# Designing a nanobody against a ketohydroxyglutarate aldolase

The target is a ketohydroxyglutarate aldolase from Actinophytocola, and the sequence used here may represent a single domain of it. The binder is a nanobody (VHH) of 122 residues.

Target sequence: MAEEQVVISVADDRFGDMAAVVEALRHAGLRVSEVLDSVGVLTGTVDGDALGSLSTVPGVAEVERSRVYQLPD

Starting nanobody: QWQLVESGGGLVQAGGSLRLSCTASGFTLENFYLGWYRQTAGNEREWVAFITLSGRARYADSVKGRFTISRDNAKNTVYLQMNSLKPEDTAVYYCAANRLSEYRPGYLDYYWGQGTPVTVSS

The predicted pose of the binder on its target:
């Protein structure tokens, strides 16, 4: 239910294929914010109930989460 | 006031080793992704190494097998162990700390050190 912020690491052998991995993550429910091509990392938000599906996407090495902080004022 | 301060740079002969340190003051590194970057004159900053919150390390192809990034949260410090140094490793090395932004969901906030120069002579 809650929206989650995530940092996603792409597998080392998929750096040349970042666009494909990014699109697969979008189809799994990721709203992509930044793509750090040279590092092999991307960030974004996802609904909490779809969070577990991100790690099953081909080319994803790791998904790390942080809750979306509700901003003061 | 917060700072990131790099140290450990200097002059070394090819084949030698250096250990760079980057210590945070005014904030803790525990919840930050950490990285090392380097820059030569007239060029853009080049990514070298990155370490996640869980300790997963990533390296640029040019340094893989020679450089090791590590973090010591108790000392509020990130390290770059540089072995088998080559003249092409000559650069100013910068540490970076980043985390997901409180104000822009899904985006990273970046914090940079001032850099430590490394010269590798042949």
């Amino acid at each position: 239910m809650a929206e989650e912020q995530v940092v996603i690491s792409v597998a080392d052998d998929r750096f040349g294929d970042m666009a494909a991995v990014v699109e697969a993550l979008r189809h799994a429910g990721l709203r992509v914010s930044e793509v750090l091509d040279s590092v092999g990392v991307l960030t974004g938000t996802v609904d909490g109930d779809a969070l577990g599906s991100l790690s099953t996407v081909p080319g994803v090495a790791e998904v790390e989460r942080s809750r979306v902080y509700q901003l003061p004022d | 006031q917060w700072q990131l301060v790099e140290s450990g740079g200097g002059l070394v002969q090819a084949g030698g080793s250096l250990r760079l340190s980057c210590t945070a003051s005014g904030f803790t590194l525990e919840n930050f992704y950490l990285g090392w970057y380097r820059q030569t004159a007239g060029n853009e900053r080049e990514w070298v190494a990155f370490i996640t919150l869980s300790g997963r390390a990533r390296y640029a192809d040019s340094v893989k097998g020679r450089f090791t990034i590590s973090r010591d949260n108790a000392k509020n410090t990130v390290y770059l162990q540089m072995n088998s140094l080559k003249p092409e490793d000559t650069a100013v090395y910068y540490c970076a700390a980043n985390r997901l932004s409180e104000y822009r969901p899904g985006y990273l906030d970046y914090y940079w050190g001032q850099g430590t120069p490394v010269t590798v002579s042949s």

The site spans several target strands, with adjoining loops and a small helical segment. It combines nonpolar side chains, including Val7, Leu36, Val39 and Val41, with acidic ones, including Asp12, Glu62 and Glu64. The starting nanobody meets it with all three complementarity-determining regions (CDRs) and framework residue Trp47. Residues are numbered sequentially along each chain, not by an antibody scheme.

All structures and outcomes described here are computed predictions, not laboratory measurements. Each trial makes one change to the best design so far, called the parent, and is judged against it.

Trial 1. The CDR2 change p.Leu53Tyr is predicted to leave binding about the same. Leucine packs against target Glu64, whereas tyrosine only grazes Glu64 and Arg65. The larger ring appears to find no surface that would reward its size, and Leu53 stays.

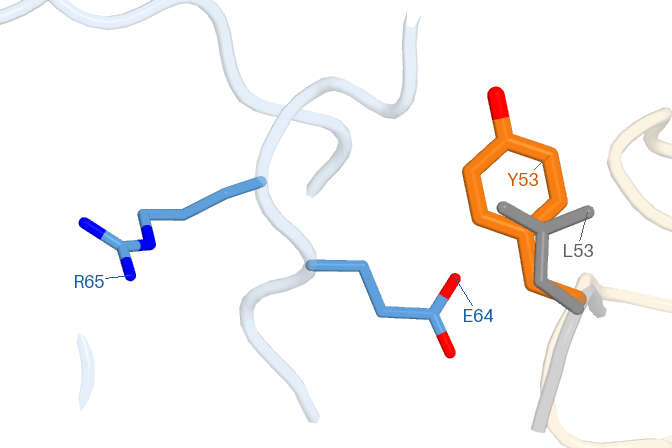
The p.Leu53Tyr change, with the old side chain in gray, the new one in orange, and target Glu64 and Arg65 in blue. Each close-up shows one of several predicted models, with close polar atoms joined by dashes; only those that persist from model to model count as bonds in the text.

Trial 2. Predicted binding is essentially unaltered by p.Arg56Leu, also in CDR2. In this parent, arginine makes only glancing contact with target Ala61 and Glu62, and leucine settles against Glu62. Trading a loosely engaged charge for modest packing seems to be an even exchange. The parent is kept.

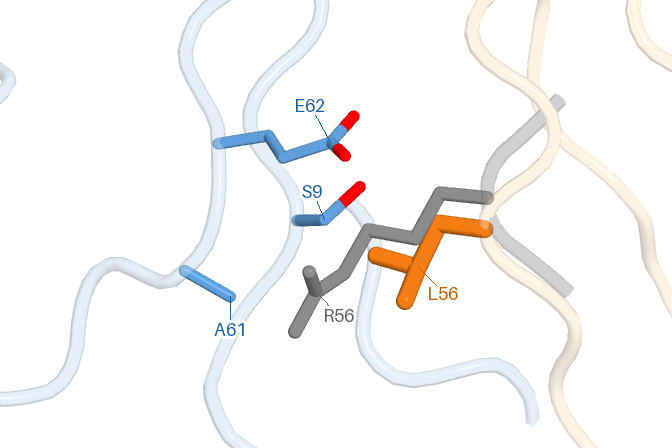
The p.Arg56Leu change beside target Ser9, Ala61 and Glu62.

Trial 3. In CDR3, p.Gly106Gln is predicted to weaken binding. The glycine backbone hydrogen-bonds to target Gln5 and Thr43, but the variant cannot be placed reliably, so its contacts are unknown. Glycine allows close approach and unusual backbone angles, and a glutamine side chain may interfere with either. Gly106 is retained.

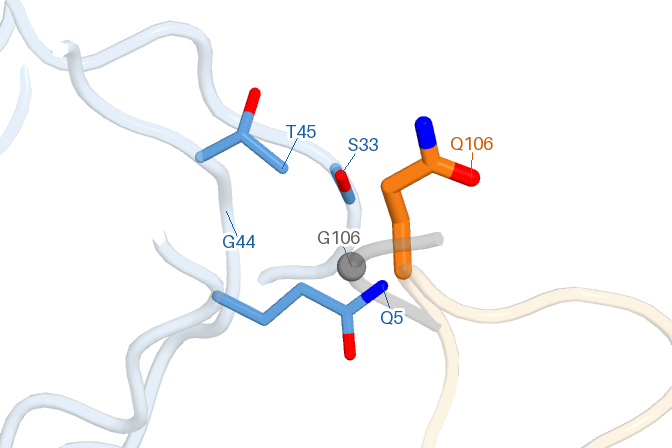
The p.Gly106Gln change with target Gln5, Ser33, Gly44 and Thr45.

Trial 4. The neighboring CDR3 change p.Pro105Leu makes no appreciable difference to predicted binding. Proline brushes target Gln5, Ser33 and Thr45, while leucine packs against Gln5. A nonpolar side chain probably gains little from this polar partner, and the change is not carried forward.

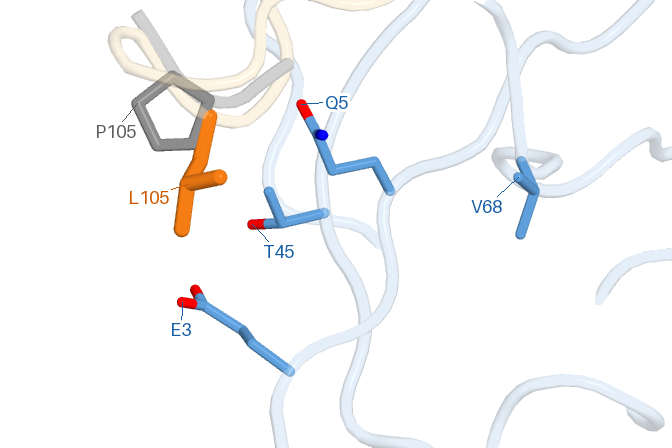
The p.Pro105Leu change near target Glu3, Gln5, Thr45 and Val68.

Trial 5. With p.Ser54His in CDR2, binding is predicted to hold steady. Serine hydrogen-bonds to target Glu62 and Glu64, and its backbone also bonds to Glu64. Histidine bonds to and packs against Glu64 but gives up the Glu62 and backbone bonds; elsewhere, binder Trp2 gains contact with target Pro72. These gains and losses may cancel, and Ser54 stays.

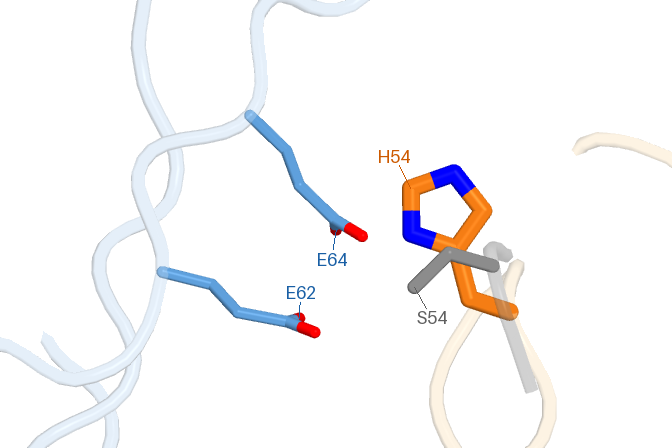
The p.Ser54His change with target Glu62 and Glu64.

Trial 6. The CDR3 change p.Arg99Val is predicted to strengthen binding. Arginine has no stable contact with the target, whereas valine packs against target Tyr69. Binder Trp2 also packs against target Pro72 and hydrogen-bonds to its backbone, and binder Tyr103 bonds to target Gln70. The benefit could come from valine itself, or from removing a long, charged side chain that keeps this target loop away. The variant becomes the parent.

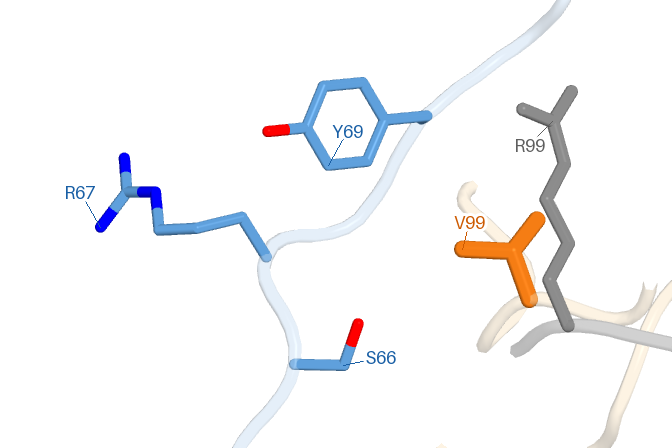
The p.Arg99Val change beside target Ser66, Arg67 and Tyr69.

Trial 7. Introducing p.Ser101Pro into CDR3 is predicted to impair binding severely. The serine backbone hydrogen-bonds to target Gln5, and no dependable bound arrangement emerges for the variant. Proline lacks an amide hydrogen and restricts backbone rotation, so it may break that bond or distort the loop. The change is discarded.

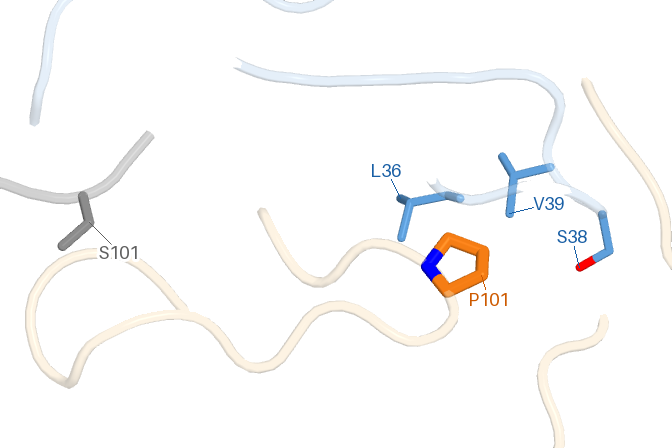
The p.Ser101Pro variant superimposed on the parent's pose, with target Leu36, Ser38 and Val39.

Trial 8. Back in CDR2, p.Arg56Phe is predicted to weaken binding. In the current parent, Arg56 forms a salt bridge with target Glu62. Phenylalanine instead packs against target Ser9, Ala61 and Glu62, while binder Trp2 loses its contacts with target Pro72 and binder Leu53 its packing against target Glu64. The salt bridge was absent from the parent in trial 2, which may explain why leucine was tolerated there. Arg56 is kept.

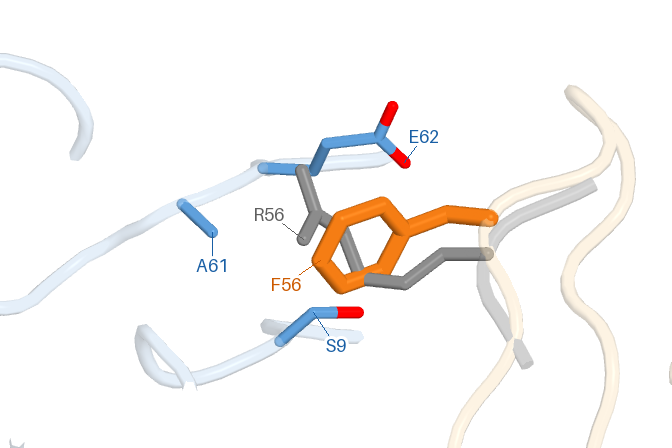
The p.Arg56Phe change with target Ser9, Ala61 and Glu62.

Trial 9. Binding is predicted to improve with p.Leu108Phe in CDR3. Like leucine, phenylalanine packs against target Thr43 and makes a backbone hydrogen bond to target Glu34, but it also reaches Val7 and Leu36. The ring probably covers this nonpolar patch on the target's strands more fully without displacing the binder backbone. This variant, which also carries Val99, is the new parent.

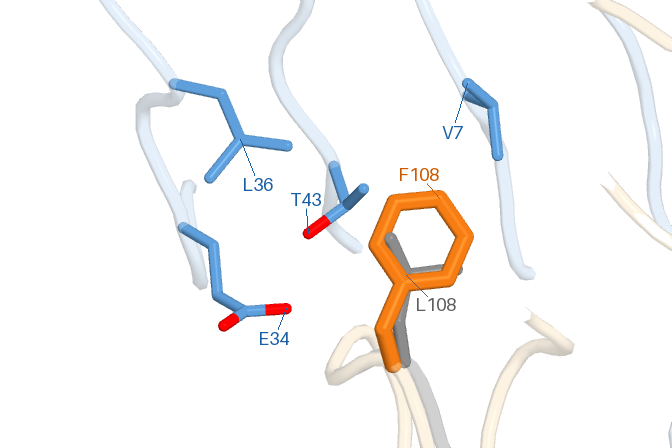
The p.Leu108Phe change among target Val7, Glu34, Leu36 and Thr43.

Trial 10. In CDR2, p.Thr52Asn is predicted to strengthen binding. Threonine scarcely reaches target Ser9, Glu62 and Glu64, whereas asparagine hydrogen-bonds to each and packs against Glu64. Its amide extends farther and can both donate and accept hydrogen bonds, which seems to suit this polar cluster. Elsewhere, binder Trp2 regains packing against target Pro72 that lapsed in trial 9, the binder Leu53 backbone bonds to target Glu64, and binder Tyr111 bonds to the backbone of target Leu71. Asn52 joins the parent.

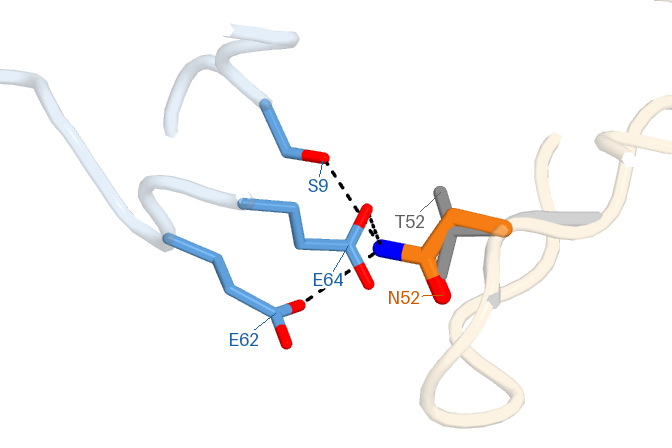
The p.Thr52Asn change with target Ser9, Glu62 and Glu64.

Trial 11. The CDR3 change p.Val99Gly leaves predicted binding much as it was. Valine's packing against target Tyr69 dwindles to a light touch, and binder Leu100 loses contact with target Val6. Since glycine does about as well, the gain in trial 6 probably owes more to removing arginine than to valine's own packing. Val99 remains.

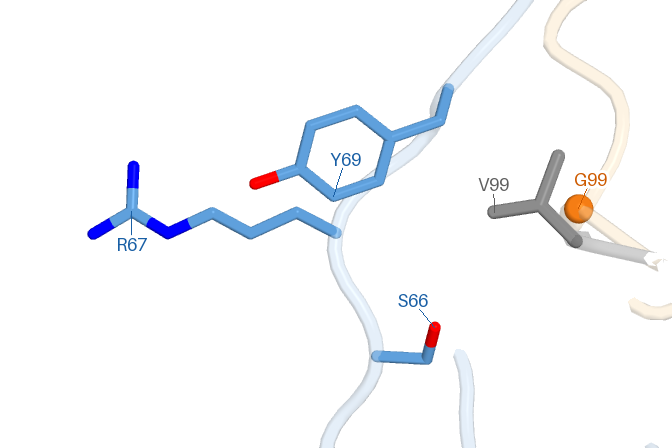
The p.Val99Gly change beside target Ser66, Arg67 and Tyr69.

Trial 12. The change p.Arg58Lys, in CDR2, is predicted to impair binding. Arginine forms a salt bridge with target Asp12, hydrogen-bonds to the target backbone at Val10, Val39 and Gly40, and packs against Phe15 and Val39. Lysine keeps the salt bridge and the Val10 bond, loses the other bonds, and shifts its packing to Gly40 and Val41. Positive charge alone appears insufficient, presumably because arginine's flat guanidinium group spreads its hydrogen-bond donors more widely. The parent stands.

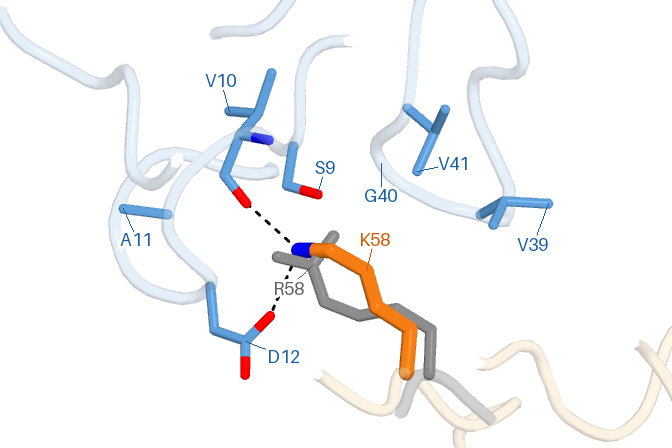
The p.Arg58Lys change with target Val10, Asp12, Val39, Gly40 and their neighbors.

Trial 13. No clear shift in predicted binding follows p.Arg104Ala in CDR3. Both residues merely skim target Gln5, which suggests that the long side chain contributes little to the interface. The change is not adopted.

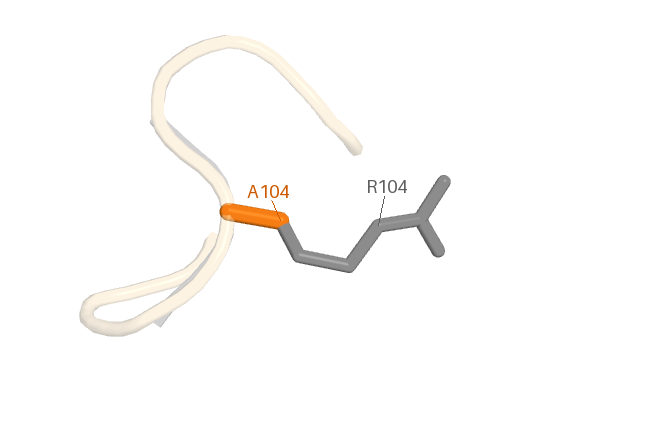
The p.Arg104Ala change, with no target residue near enough to be drawn.

Trial 14. Binding is predicted to weaken with p.Arg56Lys in CDR2. Arginine pairs with target Glu62, but lysine forms its salt bridge with target Asp12, and binder Tyr111 loses its bond to the backbone of target Leu71. Binder Arg58 already engages Asp12, so the new pairing may add little. Together with trial 8, this suggests that the Glu62 bridge is worth preserving once formed. Arg56 stays.

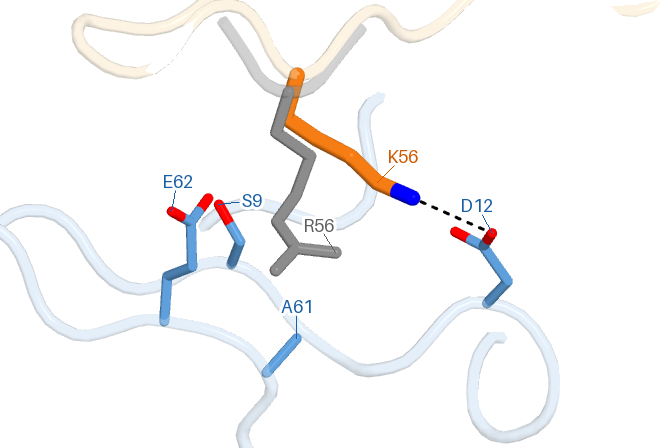
The p.Arg56Lys change near target Ser9, Asp12, Ala61 and Glu62.

Trial 15. Also in CDR2, p.Arg58Ala is predicted to impair binding. Of arginine's contacts, alanine retains only the packing against target Val39. Binder Arg56 takes over the bridge to target Asp12 and the bond to the Val10 backbone, while its own bridge to Glu62 gives way to packing. The compensation appears incomplete, and Arg58 is retained.

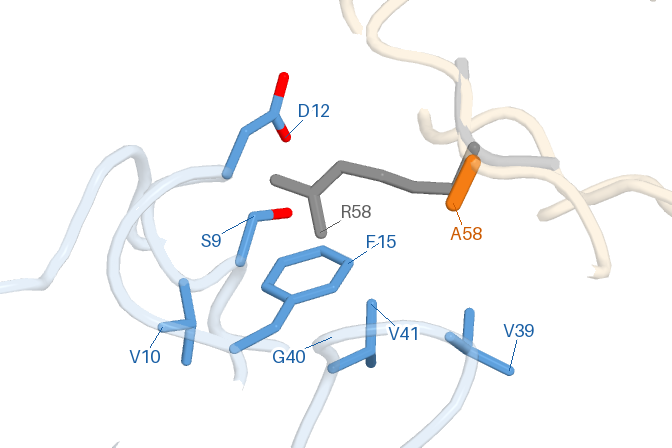
The p.Arg58Ala change with target Val10, Asp12, Phe15, Val39 and their neighbors.

Trial 16. The CDR3 change p.Glu102Pro is predicted to be roughly neutral for binding. Glutamate and proline both pack against target Val68, so the charge seems dispensable. Unlike binder Ser101, this residue makes no backbone hydrogen bond to the target, which may be why it tolerates proline. The parent is kept.

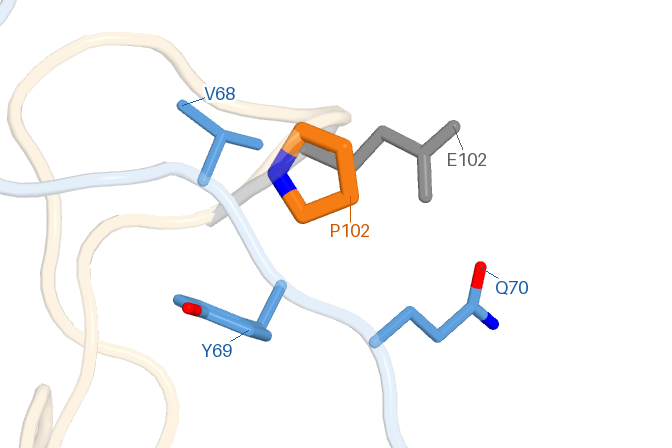
The p.Glu102Pro change beside target Val68, Tyr69 and Gln70.

The best design overall comes from trial 10 and carries p.Thr52Asn, p.Arg99Val and p.Leu108Phe. Together these changes are predicted to strengthen binding greatly over the starting nanobody, and the interface is modelled with confidence.

Final nanobody: QWQLVESGGGLVQAGGSLRLSCTASGFTLENFYLGWYRQTAGNEREWVAFINLSGRARYADSVKGRFTISRDNAKNTVYLQMNSLKPEDTAVYYCAANVLSEYRPGYFDYYWGQGTPVTVSS

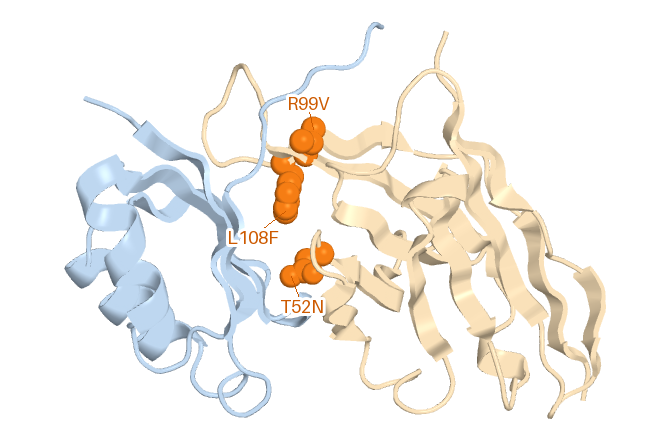
The whole final complex, with the target in pale blue, the binder in pale orange, and side chains that differ from the start as orange spheres.

Against the target's acidic residues, the predictions favor a CDR2 with precisely placed polar groups. Binder Asn52 offers an amide to target Ser9, Glu62 and Glu64, binder Arg56 pairs with Glu62, and binder Arg58 engages Asp12 and nearby target backbone. Lysine is a poorer choice at either arginine, as are phenylalanine at 56 and alanine at 58.

Over the nonpolar patch at target Val7 and Leu36, the predictions favor an aromatic ring at binder position 108. Binder Tyr33, Trp47, Phe50 and Leu100 supply further packing, although no trial tests them. Near the target loop from Tyr69 to Pro72, a small, uncharged residue at binder position 99 is preferred to arginine.

Finally, the predictions favor preserving the CDR3 backbone where it bonds to target Gln5 and Thr43, which means keeping glycine at binder position 106 and, above all, avoiding proline at 101. Binder positions 53, 54, 102, 104 and 105 each tolerate the replacement tried, but show no predicted gain from it.